The starting design is a nanobody that sits against the strands of its target, a cystatin domain-containing protein from Pseudomonadota.

Target sequence: MATQLAGGWTPFHDLDATDKSLFETVVGRLLGVHYTPLFVATQVVNGTNYSFLTKAVAVYPEAPTKIVKVYVYQPLKGDTHITAFEDVPPQHTTHTS

Starting nanobody: QVQLVESGGGLVQTGGSLRLSCAASGRTSSIKTMGWFRQAPGKEREFVSSIIWDLGPTFYANSVKGRFTISRDNAKNTVYLQMNSLKAEDTAVYYCAALNNMIVLSEGSGEADYWGQGTQVTVSS

Modelled complex:
């Protein structure tokens, strides 16, 4: 194995069964907003960083859909936990003025 | 500019409760995360609790889990820290903090974009 230096992030790709289970355990328990994972990217560090691209819908009537990245860190030892959220602006927005 | 003003501190007996408030004013639309830190005399400031404003998730230092609850009132741009089952070691100046991003403030965090002036909490044994 190469050294333990952090690699780059993978491209976003489909979640495998392990990714889905991790997401449900860590993110799926959040209240107030329902997060549907769309894609995931990973980065090997001392453990694994995950970036889940998600569809986020607050659990109130007619709540708008937002695209949110949810960052999760899985250490080699210890609990997997959320480290950050990030808004993703709408893609292909065109400004005519 | 964002201003944070804490209130609700005071003297309380061990086992008692207090509710701290932090009101934000100014350009509050830029705030994404709010939280509480505390500093006892001669110690470094430490994380207590945080909330991701629009999304809602909350986070707690291990020393306060189950005893403290963070909550918010969007209409008043205010966060609260309900402090129950207070112990002598909870004595500290409590600071409100805010971030312009949604980085999770958690155990070991020490940085924020805005800070309040602090409110004293004293727990007598």
């Amino acid at each position: 194995m190469a050294t333990q230096l952090a690699g780059g992030w993978t491209p976003f790709h489909d979640l495998d069964a392990t990714d889905k289970s991790l997401f449900e355990t860590v993110v799926g328990r959040l209240l107030g907003v329902h997060y549907t994972p769309l894609f995931v990217a990973t980065q090997v560090v001392n453990g694994t960083n995950y970036s889940f691209l998600t569809k986020a819908v607050a659990v109130y009537p007619e709540a708008p859909t937002k695209i949110v990245k949810v960052y999760v860190y899985q250490p080699l030892k210890g609990d997997t936990h959320i480290t950050a959220f990030e808004d993703v602006p709408p893609q292909h927005t065109t400004h005519t003025s | 500019q964002v201003q944070l003003v804490e209130s609700g501190g005071g003297l309380v007996q061990t086992g008692g409760s207090l509710r701290l408030s932090c009101a934000a004013s100014g350009r509050t639309s830029s705030i994404k995360t709010m939280g509480w830190f505390r500093q006892a005399p001669g110690k470094e400031r430490e994380f207590v609790s945080s909330i991701i404003w629009d999304l809602g998730p909350t986070f707690y230092a291990n020393s306060v889990k189950g005893r403290f609850t963070i909550s918010r009132d969007n209409a008043k741009n205010t966060v609260y820290l309900q402090m129950n089952s207070l112990k002598a070691e909870d004595t500290a100046v409590y600071y409100c903090a805010a971030l312009n991003n949604m980085i999770v403030l958690s155990e070991g965090s020490g940085e924020a974009d805005y800070w309040g002036q602090g409110t004293q909490v004293t727990v007598s044994s």

Every structure and outcome here comes from computation, with nothing measured at the bench. Residues are numbered sequentially along each chain, not by an antibody scheme.

In the binder's CDR2, I52, L55, P57 and F59 gather around target F85, with L55 also reaching target V68 and P57 target L30. In CDR3, M102 lies along target F85, E86 and D87, and V104 against target I82, T83 and F85. Their backbones hydrogen-bond to those of F85 and T83, respectively. In CDR1, K32 forms a salt bridge with target D87.

Each step mutates the incumbent, the best binder design so far.

## Step 1: I103S

What does I103S do in CDR3?

Prediction: It ranks far lower than the starting design. I103 only grazes target T83 and A84, yet with serine the nanobody cannot be placed reliably. The branched isoleucine may hold the backbone extended for its hydrogen-bonding neighbours.

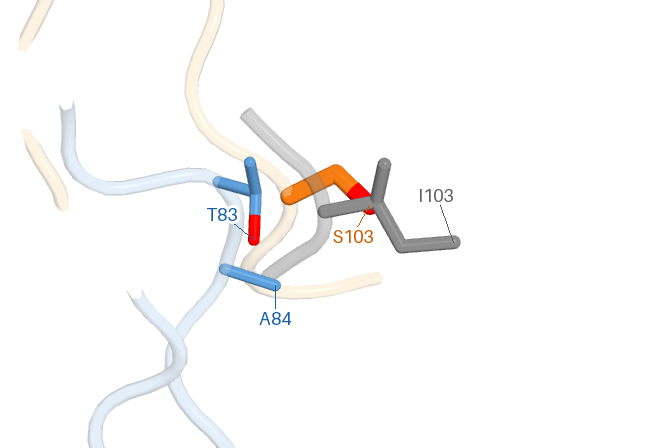
I103S beside target T83 and A84, with the old side chain gray, the new one orange and target residues blue. Dashes in these pictures mark polar contacts in a single prediction; only those that persist from model to model count as bonds in the text.

## Step 2: V104F

How does V104F, a much larger hydrophobe, compare?

Prediction: The variant ranks far lower. Valine nestles against target I82, T83 and F85, whereas phenylalanine leaves the binding mode uncertain. A ring probably cannot fit where the backbones run so close.

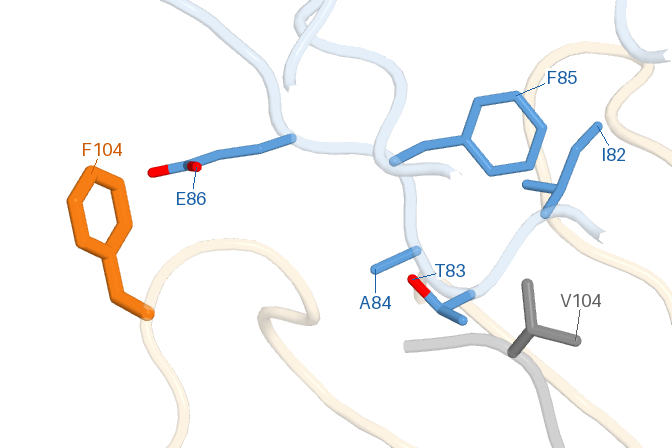
V104F laid onto the earlier design's pose, with target I82, T83, A84, F85 and E86.

## Step 3: P57V

What follows when P57V removes a proline from CDR2?

Prediction: The rank is about level, so the incumbent stays. Valine touches target L30 and F85 as proline does, suggesting that the ring itself is dispensable. Elsewhere, binder D54 comes near the like-charged target D87.

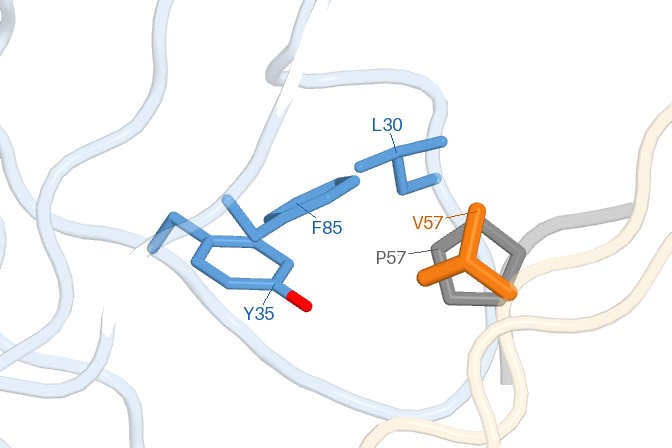
P57V with target L30, Y35 and F85.

## Step 4: V104I

Does the single extra carbon of V104I matter?

Prediction: Yes, it ranks far lower. Valine's fit against target I82, T83 and F85 gives way to an unresolved complex. Together with V104F, this points to a tight size limit.

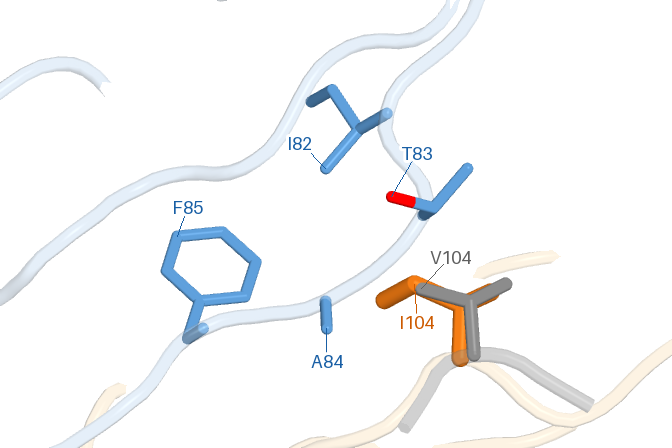
V104I with target I82, T83, A84 and F85.

## Step 5: M102E

How does M102E fare in CDR3?

Prediction: This mutation ranks far lower. Methionine stretches along target F85, E86 and D87, but no dependable arrangement emerges for glutamate. The acidic E86 and D87 would plausibly repel it.

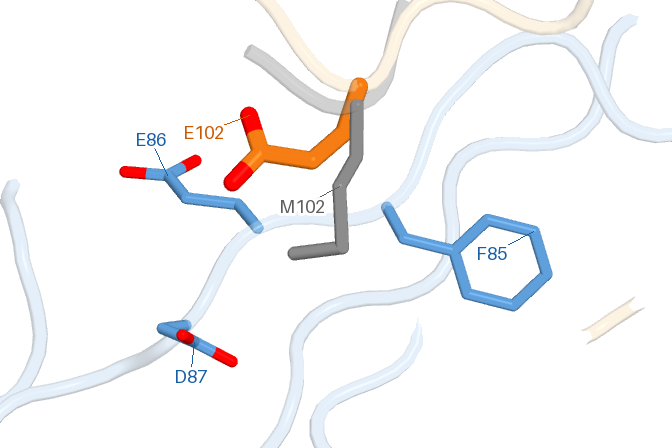
M102E with target F85, E86 and D87.

## Step 6: P57D

What happens when P57D puts an acid in CDR2?

Prediction: It ranks higher and becomes the incumbent. Where proline meets target L30 and F85, aspartate rests against target Y35 and F85 and hydrogen-bonds to Y35. Neither proline nor valine makes that bond, which likely explains the gain.

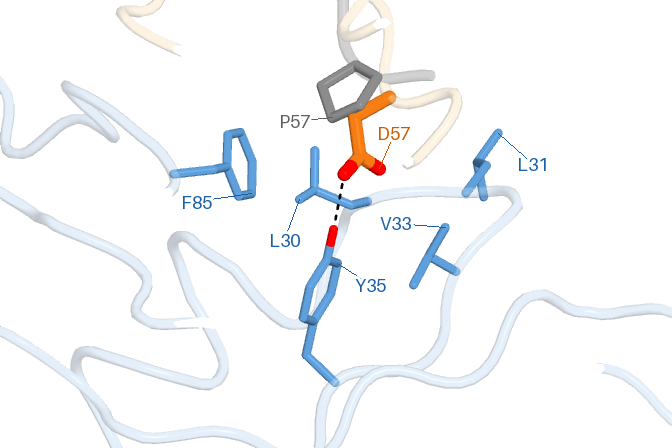
P57D with target L30, L31, V33, Y35 and F85.

## Step 7: I52M

Where does I52M, a longer and more flexible hydrophobe, land?

Prediction: Far lower than the incumbent. Isoleucine presses on target F85, and with methionine the placement becomes unreliable. Shape seems to matter here as well as hydrophobicity.

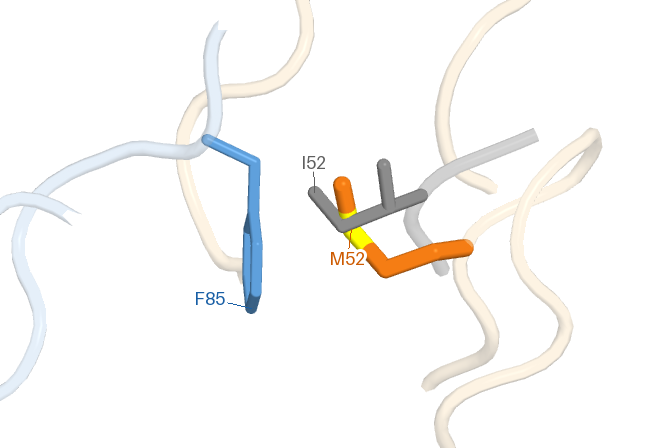
I52M with target F85.

## Step 8: D57G

What is the effect of D57G, which leaves no side chain?

Prediction: The design ranks far lower. Aspartate's hydrogen bond to target Y35 and contact with F85 give way to an uncertain complex. Proline and valine dock without that bond, so lost packing or a looser loop probably contributes.

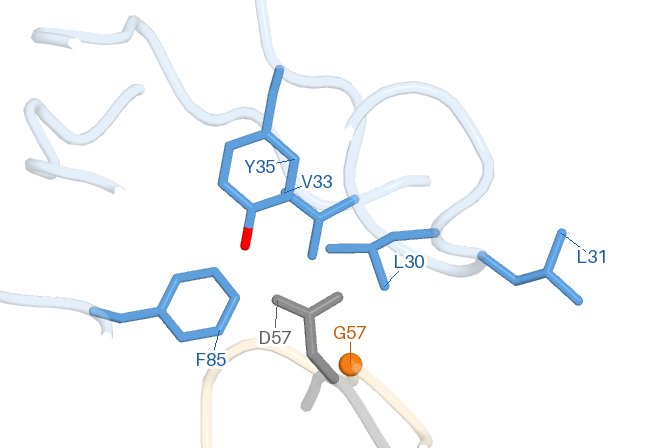
D57G with target L30, L31, V33, Y35 and F85.

## Step 9: S109G

Does S109G, further along CDR3, change anything?

Prediction: It ranks far lower. Serine has no lasting contact with the target, yet the glycine variant finds no clear placement. The contacts do not explain this.

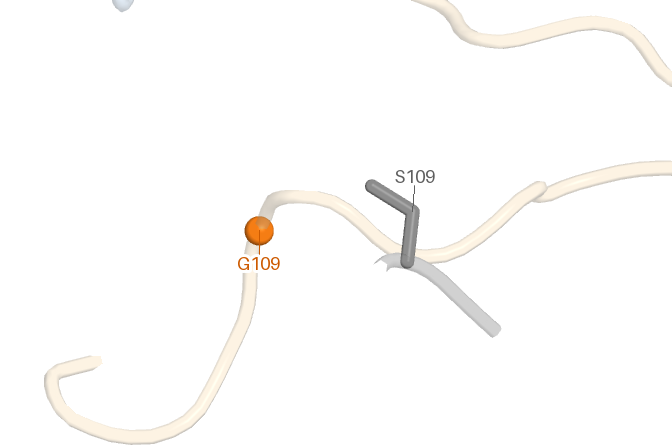
S109G laid onto the earlier design's pose, with no target residue near enough to draw.

## Step 10: I52Y

How does the aromatic mutation I52Y compare?

Prediction: Tyrosine ranks far lower. Isoleucine's contact with target F85 is replaced by no convincing arrangement, perhaps because the ring crowds the CDR2 cluster.

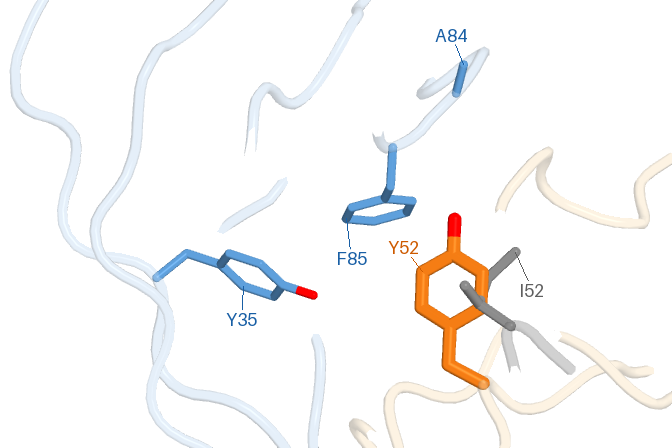
I52Y with target Y35, A84 and F85.

## Step 11: L55F

What does L55F do to CDR2?

Prediction: The variant ranks far lower, although it still docks. Leucine touches target V68 and F85, while phenylalanine keeps V68 and trades F85 for target V33. Losing F85 is the likely cost.

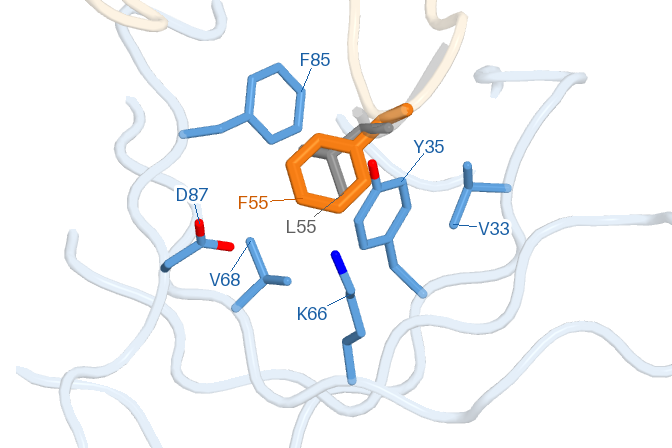
L55F with target V33, Y35, K66, V68, F85 and D87.

## Step 12: D57P+I103R

How does D57P+I103R fare, restoring proline and adding a positive charge?

Prediction: The pair ranks lower. Proline returns to target L30 and F85, giving up the hydrogen bond to Y35. Arginine, like isoleucine, only brushes target T83 and A84. Undoing step 6 could account for the drop, but arginine's share is not isolated.

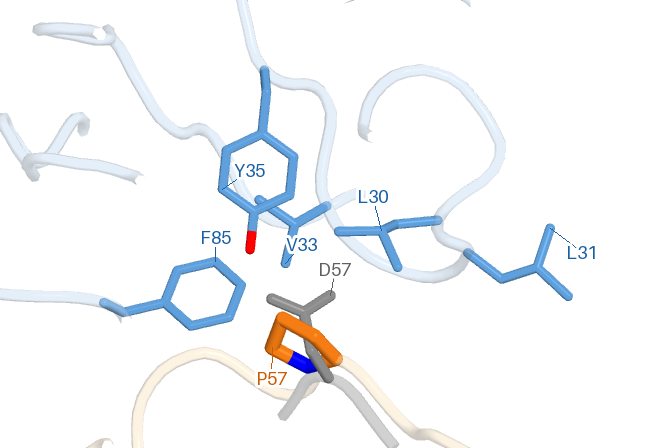
D57P with target L30, L31, V33, Y35 and F85.

## Step 13: S106D+S109N

What comes of replacing two CDR3 serines with S106D+S109N?

Prediction: This design ranks higher, and both mutations join D57 in the incumbent. Neither serine engages the target consistently. D106 now lightly touches target H81 and I82, while N109 still has no regular partner. Aspartate may suit the nearby histidine, but such faint contact explains little, and neither mutation can be credited alone.

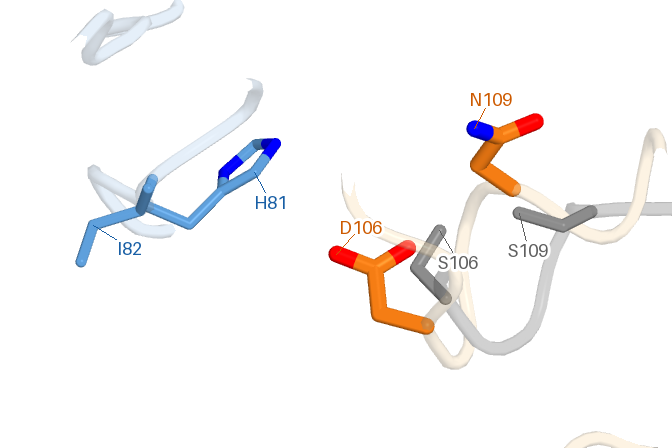
S106D+S109N with target H81 and I82.

## Step 14: F59L+M102Y

Where does F59L+M102Y, removing one ring and adding another, place the design?

Prediction: It ranks far lower. In the incumbent, F59 leans on target L30 and F85, and M102 runs along target F85 to D87. The variant has no trustworthy placement. Lost packing at 59, crowding at 102, or both could be responsible.

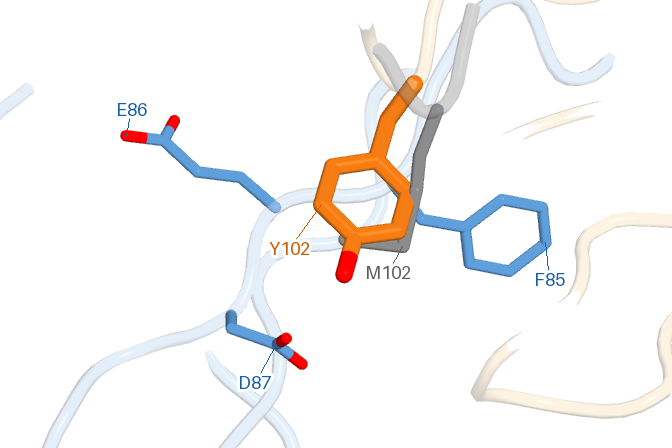
M102Y laid onto the earlier design's pose, with target F85, E86 and D87.

## Step 15: I52T+D54S

What results when I52T+D54S puts small hydroxyl side chains in CDR2?

Prediction: The combination ranks far lower. Beforehand, I52 contacts target F85 and D54 sits near the like charge of target D87; afterwards the complex is unresolved. Any relief of repulsion may be outweighed by losing isoleucine, as steps 7 and 10 suggest, though the effects are not separated.

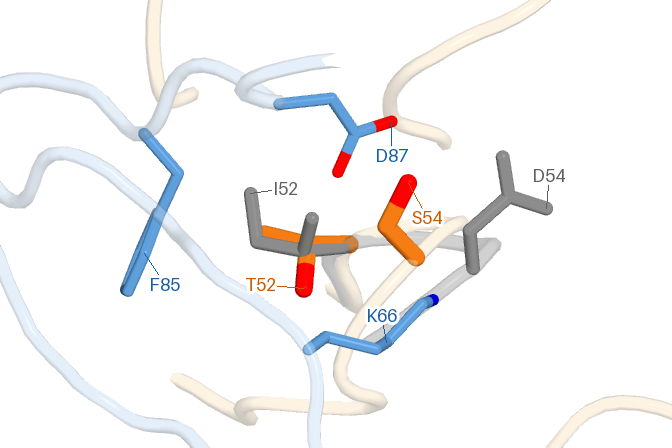
I52T+D54S laid onto the earlier design's pose, with target K66, F85 and D87.

## Step 16: G108Y

How does G108Y, from glycine to a large ring, compare?

Prediction: Tyrosine ranks higher and is kept. Glycine has no persistent target contact, whereas tyrosine lies against target H81 and hydrogen-bonds to target D79. It appears to extend the interface while leaving the centre intact.

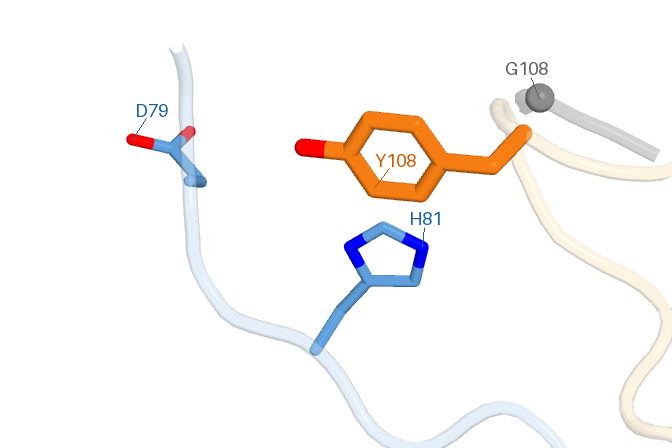
G108Y with target D79 and H81.

## The resulting design

The overall best is P57D+S106D+G108Y+S109N, which ranks far higher than the start and has a confidently predicted interface.

Final nanobody: QVQLVESGGGLVQTGGSLRLSCAASGRTSSIKTMGWFRQAPGKEREFVSSIIWDLGDTFYANSVKGRFTISRDNAKNTVYLQMNSLKAEDTAVYYCAALNNMIVLDEYNGEADYWGQGTQVTVSS

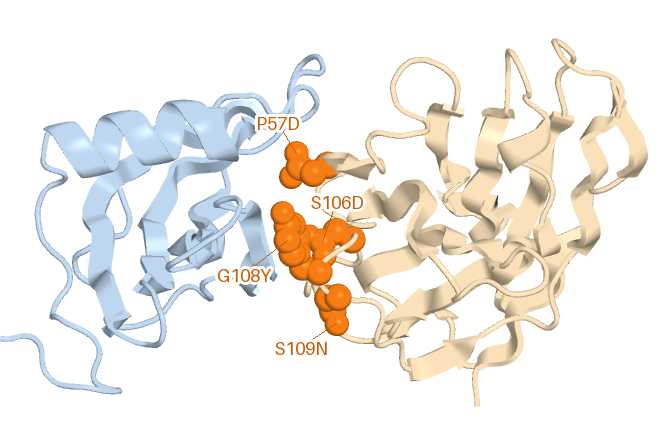
The whole final complex, with the target pale blue, the binder pale orange and side chains that differ from the start as orange spheres.

## What this target wants

The predictions favor a binder that surrounds target F85 with closely fitted hydrophobic side chains: branched aliphatics at I52 and L55, an aromatic at F59, a slender chain at M102 and a small one at V104. The last two also pair their backbones with the target's strand. Support for F59 is less direct, since it is never mutated alone.

The gains come around this core. The predictions favor an aspartate at binder 57 to hydrogen-bond with target Y35, and a tyrosine at 108 to reach target D79 and H81. Binder D106 and N109 are supported only as a pair.

They disfavor extra bulk at binder 55 or 104, reshaping I52, and an acid at 102 beside target E86 and D87. Glycine at binder 57 or 109 and serine at 103 are also best avoided: even a loop residue that scarcely meets the target can matter to predicted binding.